# Binding across the helix and sheet of a bacterial thioesterase

The surface this binder covers has two neighbouring parts. One is a largely hydrophobic helix face with an aspartate set into it. The other is the edge of a β-sheet, offering backbone hydrogen bonds, an arginine and a nearby pair of phenylalanines. The target is a bacterial thioesterase, or possibly one domain of it, and the binder is an 83-residue minibinder. Every structure and outcome here is computed, and none is measured.

Target sequence: MPKIYQHSITVPNEAIDSNGHVNNIEYICWMLDAAIAHSNAQGWSSERYTKIGASWVVRSHHIEYILPAFANDEIVIYTWISSLHKIRSLRKYKFVRTHDQSVLVTAETNWVFFDFQRQRPRSVLPEISSAYEIVPEDEEP

Starting binder sequence: MRREVLFFFNGDDLAKVVIEHYVENGREMATVYIYFPDKPKPLIATATVKRDKFVARFRDDEGNSIYLAYRGGQLFVEIEPPH

The predicted pose of the binder on its target:
């Protein structure tokens, strides 16, 4: 199982706003898609989280828009877990256009593991943390 | 109509999201309510749902733009301060 997950998209015309490039909102949607795909690949589907009554809740995002993307661009989204401690995890993303290898966007999401019945943060389960291989900053793509 | 309750953090505060999923004129729709603990009224927006995905947009009373992306029981929320 790769510690750096790759999620590929082709930019649809519907993602382009009036200024001729990808609307920034679409990147948030694609980050969510990539995060879910990675979690599923590691055996942690939405259904599995529902069964244990706990899941990740977003605390914050930071998104850096470096270069615009255009209709029909082929983009690979690299995503990985940079840290995972007690109640928090940090997910990072790198969007790369395949044609010219341009870095278009870098981003990160801070997550808190949350008990839905008690409605408060809780410690991440070992079976969740063991599903991911942590990628430190000096090993990032 | 199906109701779903989700959460996100706004700083140290926990915000509650209620999503009402329904069909209107043959389209899948969602009405989204965001409850902040220090506000008496929720923010409300409606979005068209496609393959269990949607984006809802809100404006709060401080002029912030709030973007909520939803897919299959998960939320990403971006809050953009006024310019």

The binder meets the sheet with F7 and F9 on strand 1, G11 and D12 in the following loop, and L14 on strand 2. Its strands 5 to 7 cover the helix, where K53 and R71 both pair with target D33. Binder F76 reaches between the target's helix and sheet.

## Strand 7 and the pocket between helix and sheet

Round 1. What does F9Y/F76M do to the starting design, adding a hydroxyl on strand 1 and exchanging a ring for a flexible chain on strand 7?

Result: Predicted affinity is much higher, and this becomes the running best. Like the phenylalanine, binder Y9 lies against target V57, R59 and V112 and hydrogen bonds to V58, backbone to backbone. Binder M76 retains target I28, M31, L32, T109 and W111 but gives up V58, H61 and Y93. Binder L6 now reaches target F116, and the backbone of binder V77 bonds to target H61. Methionine may settle into the pocket more easily, although this round cannot separate the two replacements.

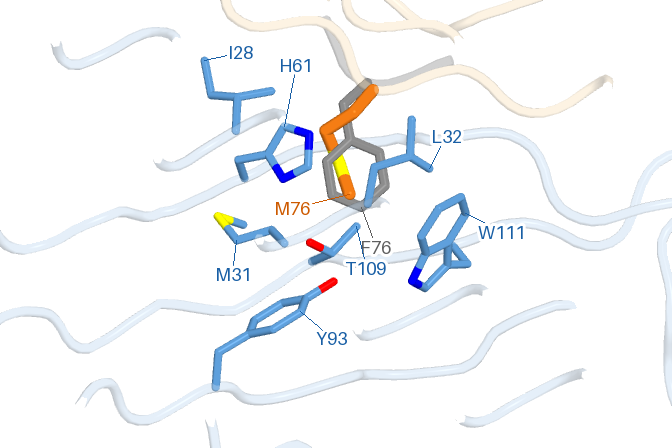
Binder F76M, with the old side chain gray and the new one orange, among blue target residues including I28, M31, L32 and W111. Only one of the repeated predictions is pictured each time, with dashes for its possible hydrogen bonds; only those that persist from model to model count as bonds in the text.

Round 2. How does the same pocket respond to M76Y?

Result: Predicted affinity is much lower, so methionine stays. The variant has no reliable modelled placement, leaving no contacts to compare. A rigid ring tipped with a hydroxyl is plausibly too bulky or too polar for the space methionine occupies.

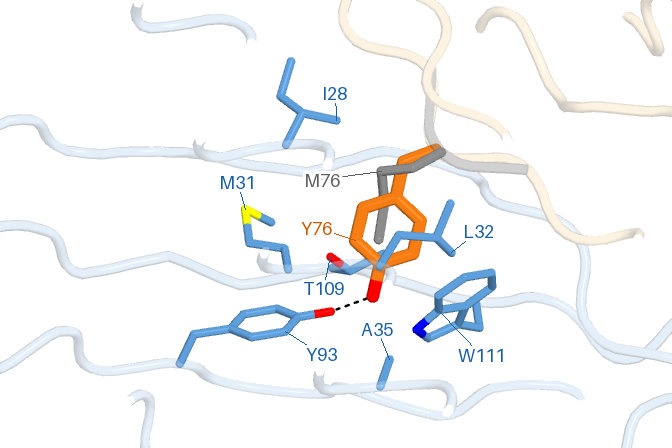
Binder M76Y with target I28, M31, L32, A35, Y93, T109 and W111.

Round 3. What if glutamine goes into both strands 6 and 7, as Y70Q/M76Q?

Result: The pair gives much lower predicted affinity and is set aside. Binder position 70 only grazes target L32 in either form. Binder Q76 keeps target I28 and L32 but loses M31, T109 and W111, while binder A69 and Q74 lose their packing against the helix. Glutamine is about as long as methionine, which suggests that the pocket needs nonpolar character as well as reach. Y70Q may contribute too.

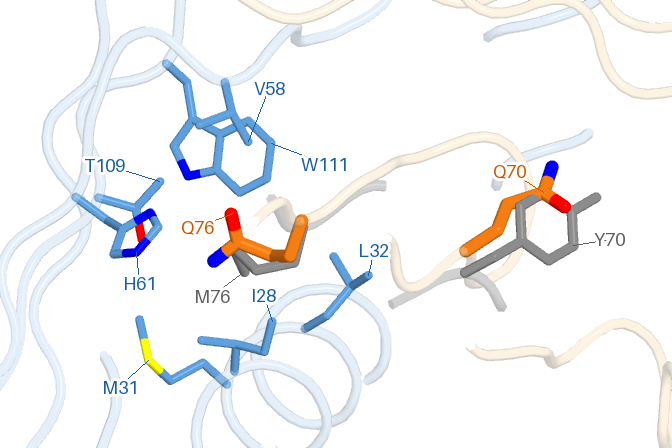
Binder M76Q/Y70Q with target residues including I28, M31, L32 and W111.

Round 4. What follows from F8M/E78P, with methionine on strand 1 and proline on strand 7?

Result: Predicted affinity falls far below that of the running best. Beforehand, binder E78 rests on target I28, and binder F8 only brushes target V57 and V58. Afterwards, the binder cannot be placed with confidence. Proline lacks a backbone NH and often disrupts strands, so it is a reasonable suspect, though losing F8 could also disturb the binder's fold.

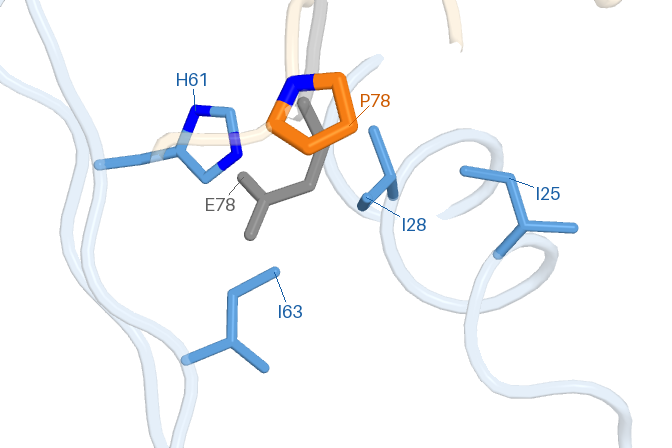
Binder E78P beside target I25, I28, H61 and I63.

## The salt bridges and the helix face

Round 5. Suppose strand 1 gains a positive charge and strand 6 loses one: how does V5K/R71M fare?

Result: Its predicted affinity is much lower, and neither replacement is kept. Binder M71 still covers target L32, D33 and I36 and adds C29, but cannot form arginine's salt bridge to D33. Binder K5 loses valine's faint touch on target F116. Contacts shift along strand 1 as well, with binder L6 and F8 gaining some while F7 leaves target V57, F114 and Q119. Either the lost charge pair or this rearrangement could be responsible.

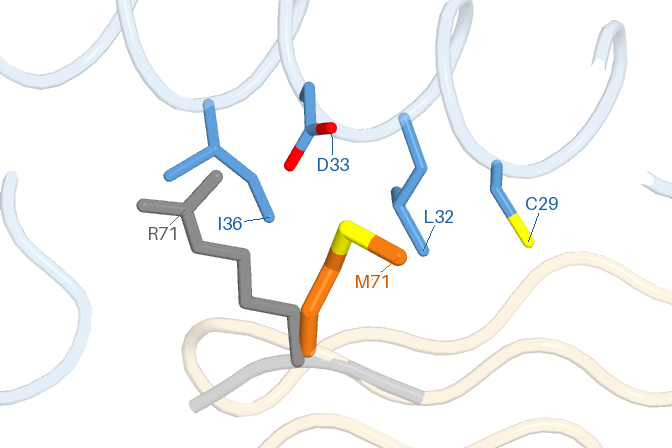
Binder R71M against target C29, L32, D33 and I36.

Round 6. What happens when D12G/K53L makes a loop position and a strand 5 position neutral?

Result: Again predicted affinity is much lower, and the running best stands. The salt bridges from binder D12 to target R59 and from binder K53 to target D33 both disappear. Glycine hardly reaches the arginine, and leucine only skims target C29. Lost electrostatic pairing is the likely cost, though each position's share is unknown.

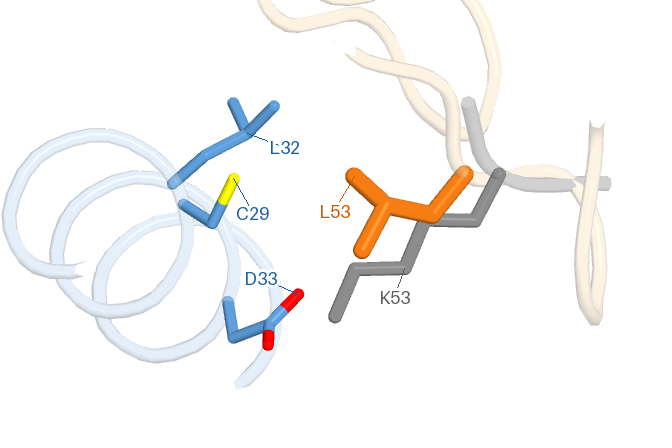
Binder K53L near target C29, L32 and D33.

Round 7. And with D12N/L75M, placing an amide in that loop and methionine on strand 7?

Result: Predicted affinity is about unchanged, and the pair is not carried forward. Binder N12 holds target R59 by a hydrogen bond in place of the salt bridge. Binder M75, like leucine, makes only glancing contact with target L32, V58 and W111. A neutral polar partner may therefore be enough for the arginine. The bridge from binder K53 to target D33 also drops out, a caution against blaming round 6 on that bridge alone.

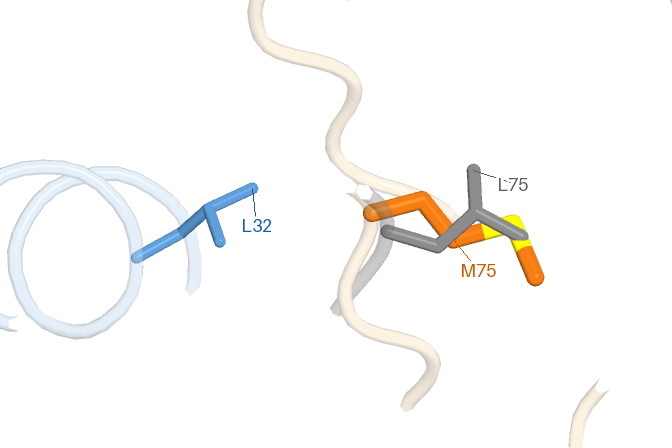
Binder L75M beside target L32.

Round 8. What do two extra methyl groups on strand 6 do in A69V?

Result: Predicted affinity is higher, and V69 joins the running best. Alanine contacts target C29, whereas valine spans both I28 and C29. Binder E78 also gains contact with target I25. This replacement comes alone, so the credit is its own, probably because the branched side chain fills spare room against the hydrophobic helix.

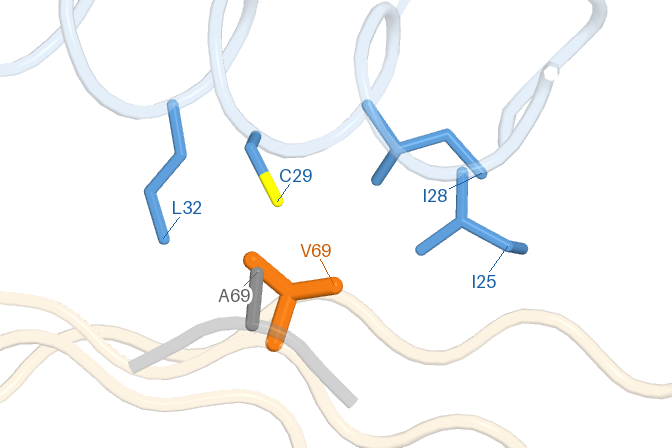
Binder A69V facing target I25, I28, C29 and L32.

## The sheet edge and the rim of the site

Round 9. How does the interface take F8K/L75K, a lysine on each of strands 1 and 7?

Result: Much lower predicted affinity rules the pair out. Old and new side chains alike have only marginal target contact. Yet binder Y9 loses its backbone bond to target V58, binder F7 leaves target V57, and binder V69 trades target I28 for I25 and L32. The hydrophobic residues at 8 and 75 may support the shape that lines the binder up with the sheet.

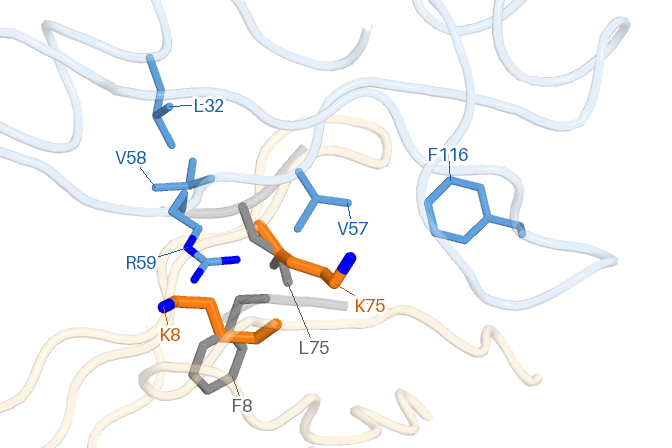
Binder L75K/F8K with target L32, V57, V58, R59 and F116.

Round 10. What comes of L14G/G72Q, which removes a side chain from strand 2 and adds one to a loop?

Result: There is little change in predicted affinity, and the running best stays. Binder G14 loses leucine's contact with target F114. Binder Q72 leans on target I36, where glycine had a backbone bond to target S46. The bond from binder G11 to target R59 goes too, while binder R71 gains target C29. These changes may be minor individually, or they may cancel.

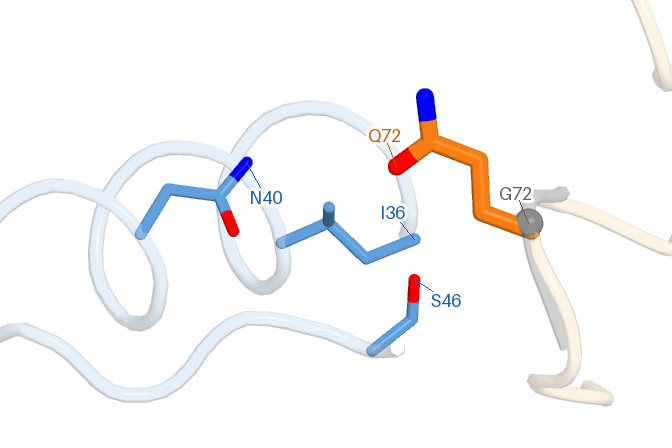
Binder G72Q near target I36, N40 and S46.

Round 11. Where do the conservative replacements K53R/V77L, on strands 5 and 7, lead?

Result: They lead to lower predicted affinity and are dropped. Binder R53 keeps the bridge to target D33, adds one to E26 and rests against C29. Binder L77 makes a backbone hydrogen bond to target H61, which valine only brushes in the running best. The contacts do not explain the decline.

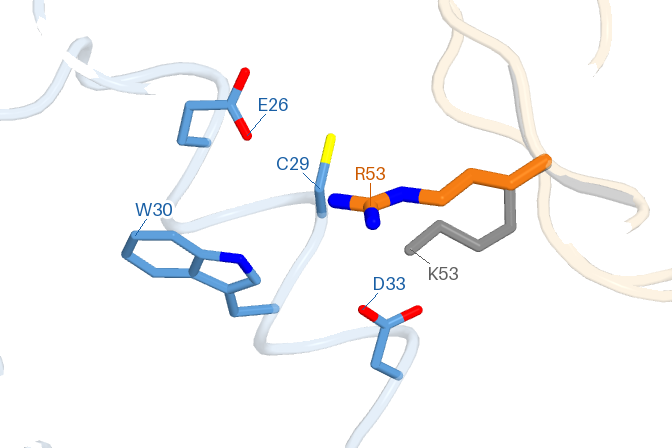
Binder K53R with target E26, C29, W30 and D33.

Round 12. What about L14H/E80I, making strand 2 more polar and strand 7 less so?

Result: Predicted affinity holds roughly level, and neither is adopted. Binder H14 preserves the contact with target F114 and adds Q119, and binder Y9 also reaches target F114. Binder E80 scarcely meets target I25, and isoleucine finds no lasting partner. Both positions appear tolerant.

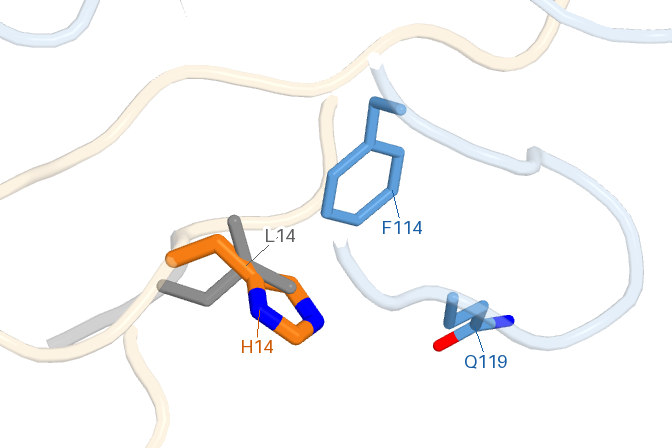
Binder L14H beside target F114 and Q119.

## Strands 7 and 1 against helix and sheet

Round 13. How does Q74I/L75F fare, with a branched side chain followed by a ring on strand 7?

Result: Predicted affinity is lower, leaving the running best in place. Binder Q74 touches target I36 and hydrogen bonds to S55. Isoleucine gives up that bond while contacting target L32, I36 and W111. Binder F75 remains at the fringe of the interface, and binder F7 loses target V57. The cost could lie in the missing bond, isoleucine's shape or the added bulk at 75.

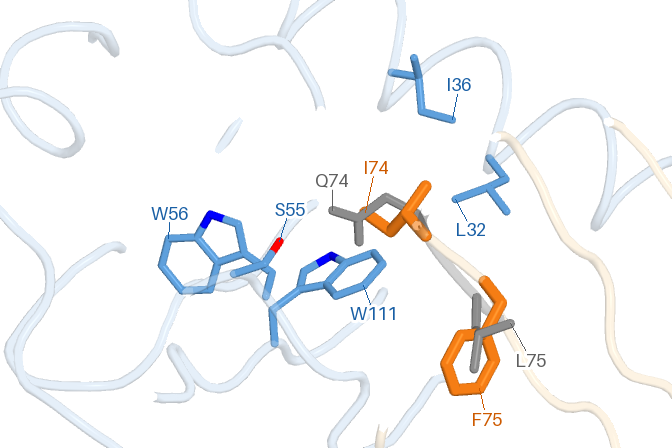
Binder Q74I/L75F with target L32, I36, S55, W56 and W111.

Round 14. What does methionine do on strand 1, in Y9M?

Result: It gives lower predicted affinity, so tyrosine remains. Binder M9 keeps the backbone bond to target V58 and the contact with R59, but loses V57 and V112. Binder L6 also leaves target F116. A broad, flat ring seems to cover this patch of sheet better than a narrow chain does.

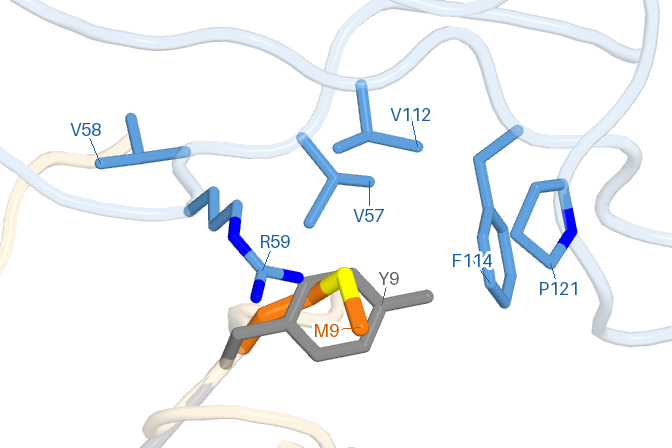
Binder Y9M over target residues including V57, V58, R59 and V112.

Round 15. And if the ring comes first on strand 7 and the branched side chain second, as Q74Y/L75I?

Result: Predicted affinity is higher, making this the running best. Binder Y74 lies across target L32 and I36, without glutamine's bond to S55, while binder I75 has only slight target contact. Binder R71 gains target C29, and binder M76 loses target M31 and W111. Evidently the bond to target S55 can be spared. A ring at binder position 74 may suit the helix better than isoleucine, but position 75 also differs from round 13, so the credit belongs to the pair.

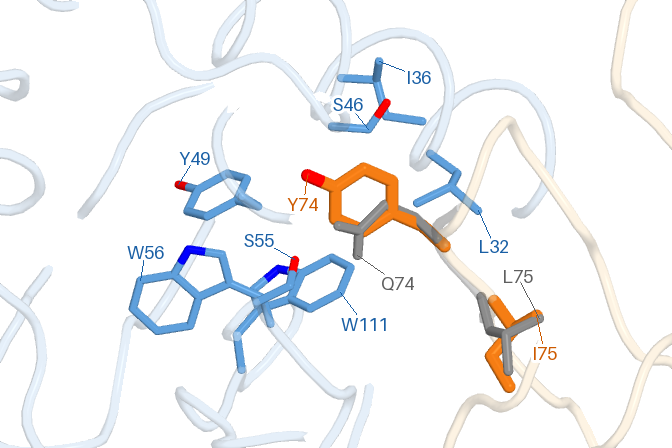
Binder Q74Y/L75I with target residues including L32, I36, Y49 and S55.

Round 16. What is the effect of removing both tyrosine hydroxyls with Y9F/Y74F?

Result: Predicted affinity is much the same, and the tyrosines are retained. Binder F9 reproduces tyrosine's contacts, and binder F74 keeps target L32 and I36 while adding S46 and Y49. The rings seem to matter more than their hydroxyls. This also hints, without isolating it, that F76M drives the gain in round 1.

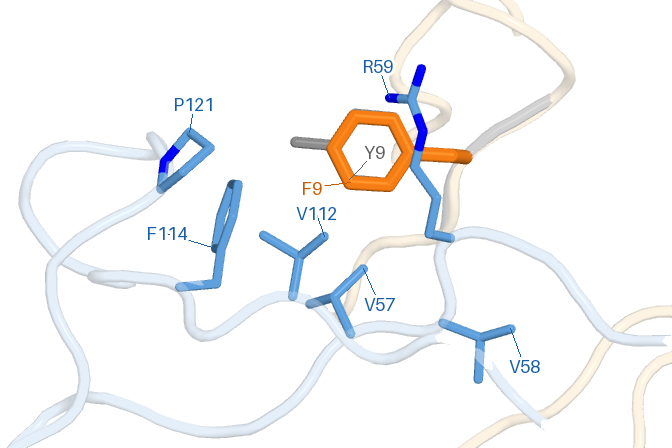
Binder Y9F over target residues including V57, V58, R59 and V112.

## The two flanks of the interface

Round 17. How does F7Q fare, exchanging a ring on strand 1 for an amide?

Result: Predicted affinity barely moves, and F7 stays. Binder Q7 still lies against target V57, F114 and F116, and it hydrogen bonds to Q119 where the ring simply touched it. Binder L6 loses target F116. The new polar bond may offset the smaller hydrophobic surface.

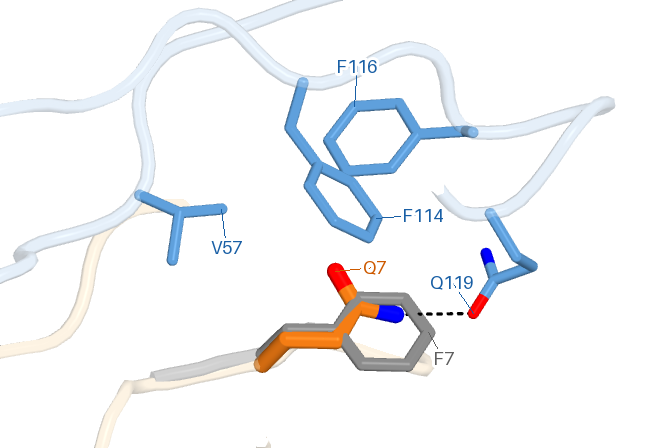
Binder F7Q among target V57, F114, F116 and Q119.

Round 18. What does G11Q/L14I do in the neighbouring loop and strand 2?

Result: It leaves predicted affinity about equal and is not taken forward. Binder Q11 keeps the hydrogen bond to target R59, which uses the binder's backbone and so need not depend on the side chain. Binder I14 meets target F114 as leucine does.

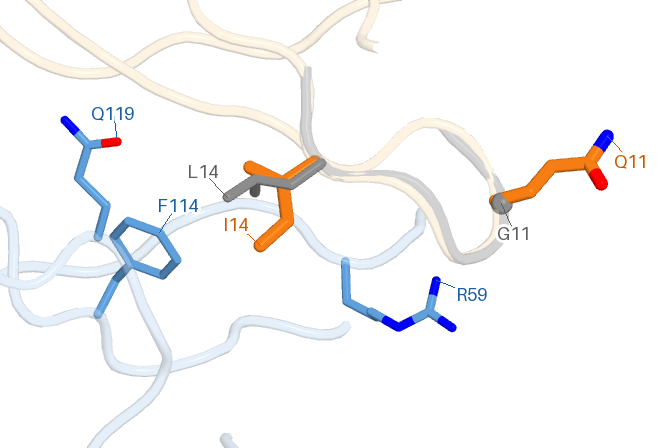
Binder L14I/G11Q with target R59, F114 and Q119.

Round 19. What happens with K53F/E80D, a ring on strand 5 and a shorter acid on strand 7?

Result: Predicted affinity is lower, and the pair is set aside. Binder F53 rests on target C29 but has no charge to offer D33, and binder D80 loses a faint contact with target I25. Binder R71 leaves target C29, although binder V55 gains target I25 and binder Y74 gains target S55 and W111. Since position 80 appears tolerant in round 12, replacing the lysine is the likelier cause.

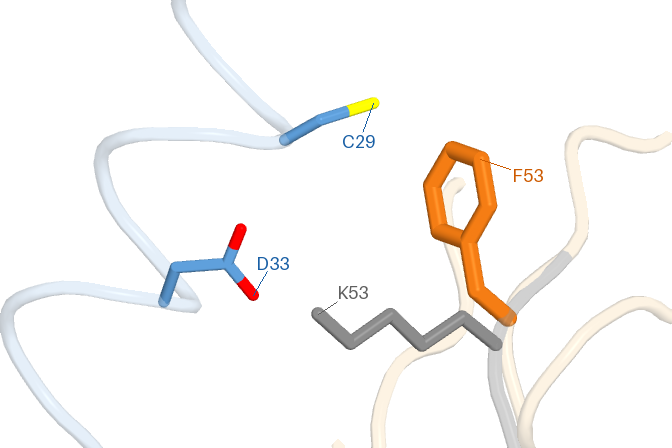
Binder K53F beside target C29 and D33.

## The whole interface

The best design overall is the one from round 15, carrying F9Y/A69V/Q74Y/L75I/F76M. Its predicted affinity is much higher than that of the start, and its interface is modelled with confidence.

Final binder sequence: MRREVLFFYNGDDLAKVVIEHYVENGREMATVYIYFPDKPKPLIATATVKRDKFVARFRDDEGNSIYLVYRGGYIMVEIEPPH

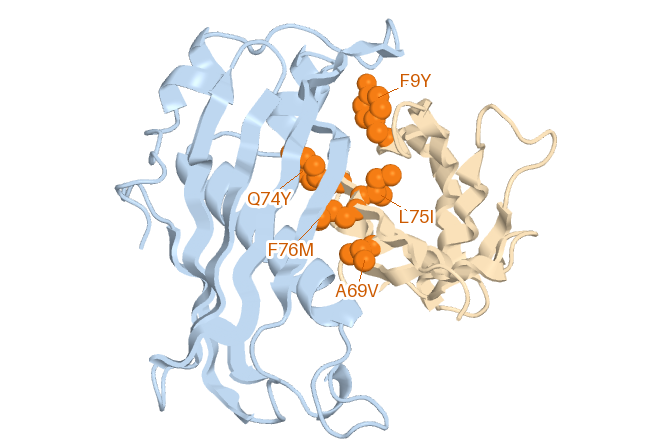
The whole final complex, with the target pale blue, the binder pale orange and the side chains that differ from the start as orange spheres.

So what does this target want from a binder? Along the helix, the predictions favor closely fitted hydrophobic side chains: methionine at binder position 76 beside target I28 and L32, valine at 69 against target I28 and C29, and an aromatic ring at 74, accompanied by isoleucine at 75, over target L32 and I36. They also favor keeping binder K53 and R71 opposite target D33, although both are varied only alongside other replacements.

At the sheet, the predictions favor tyrosine or phenylalanine at binder position 9, its backbone paired with target V58, and an acid or amide at binder position 12 for target R59. Binder positions 7, 11, 14, 72 and 80 appear to allow more freedom.

The replacements to avoid on their own evidence are tyrosine at binder position 76 and methionine at 9. Judging from paired replacements, the predictions also disfavor glutamine at 76, proline at 78, lysines at 8 and 75, isoleucine at 74 with phenylalanine at 75, and hydrophobic residues in place of the positive charges that face target D33.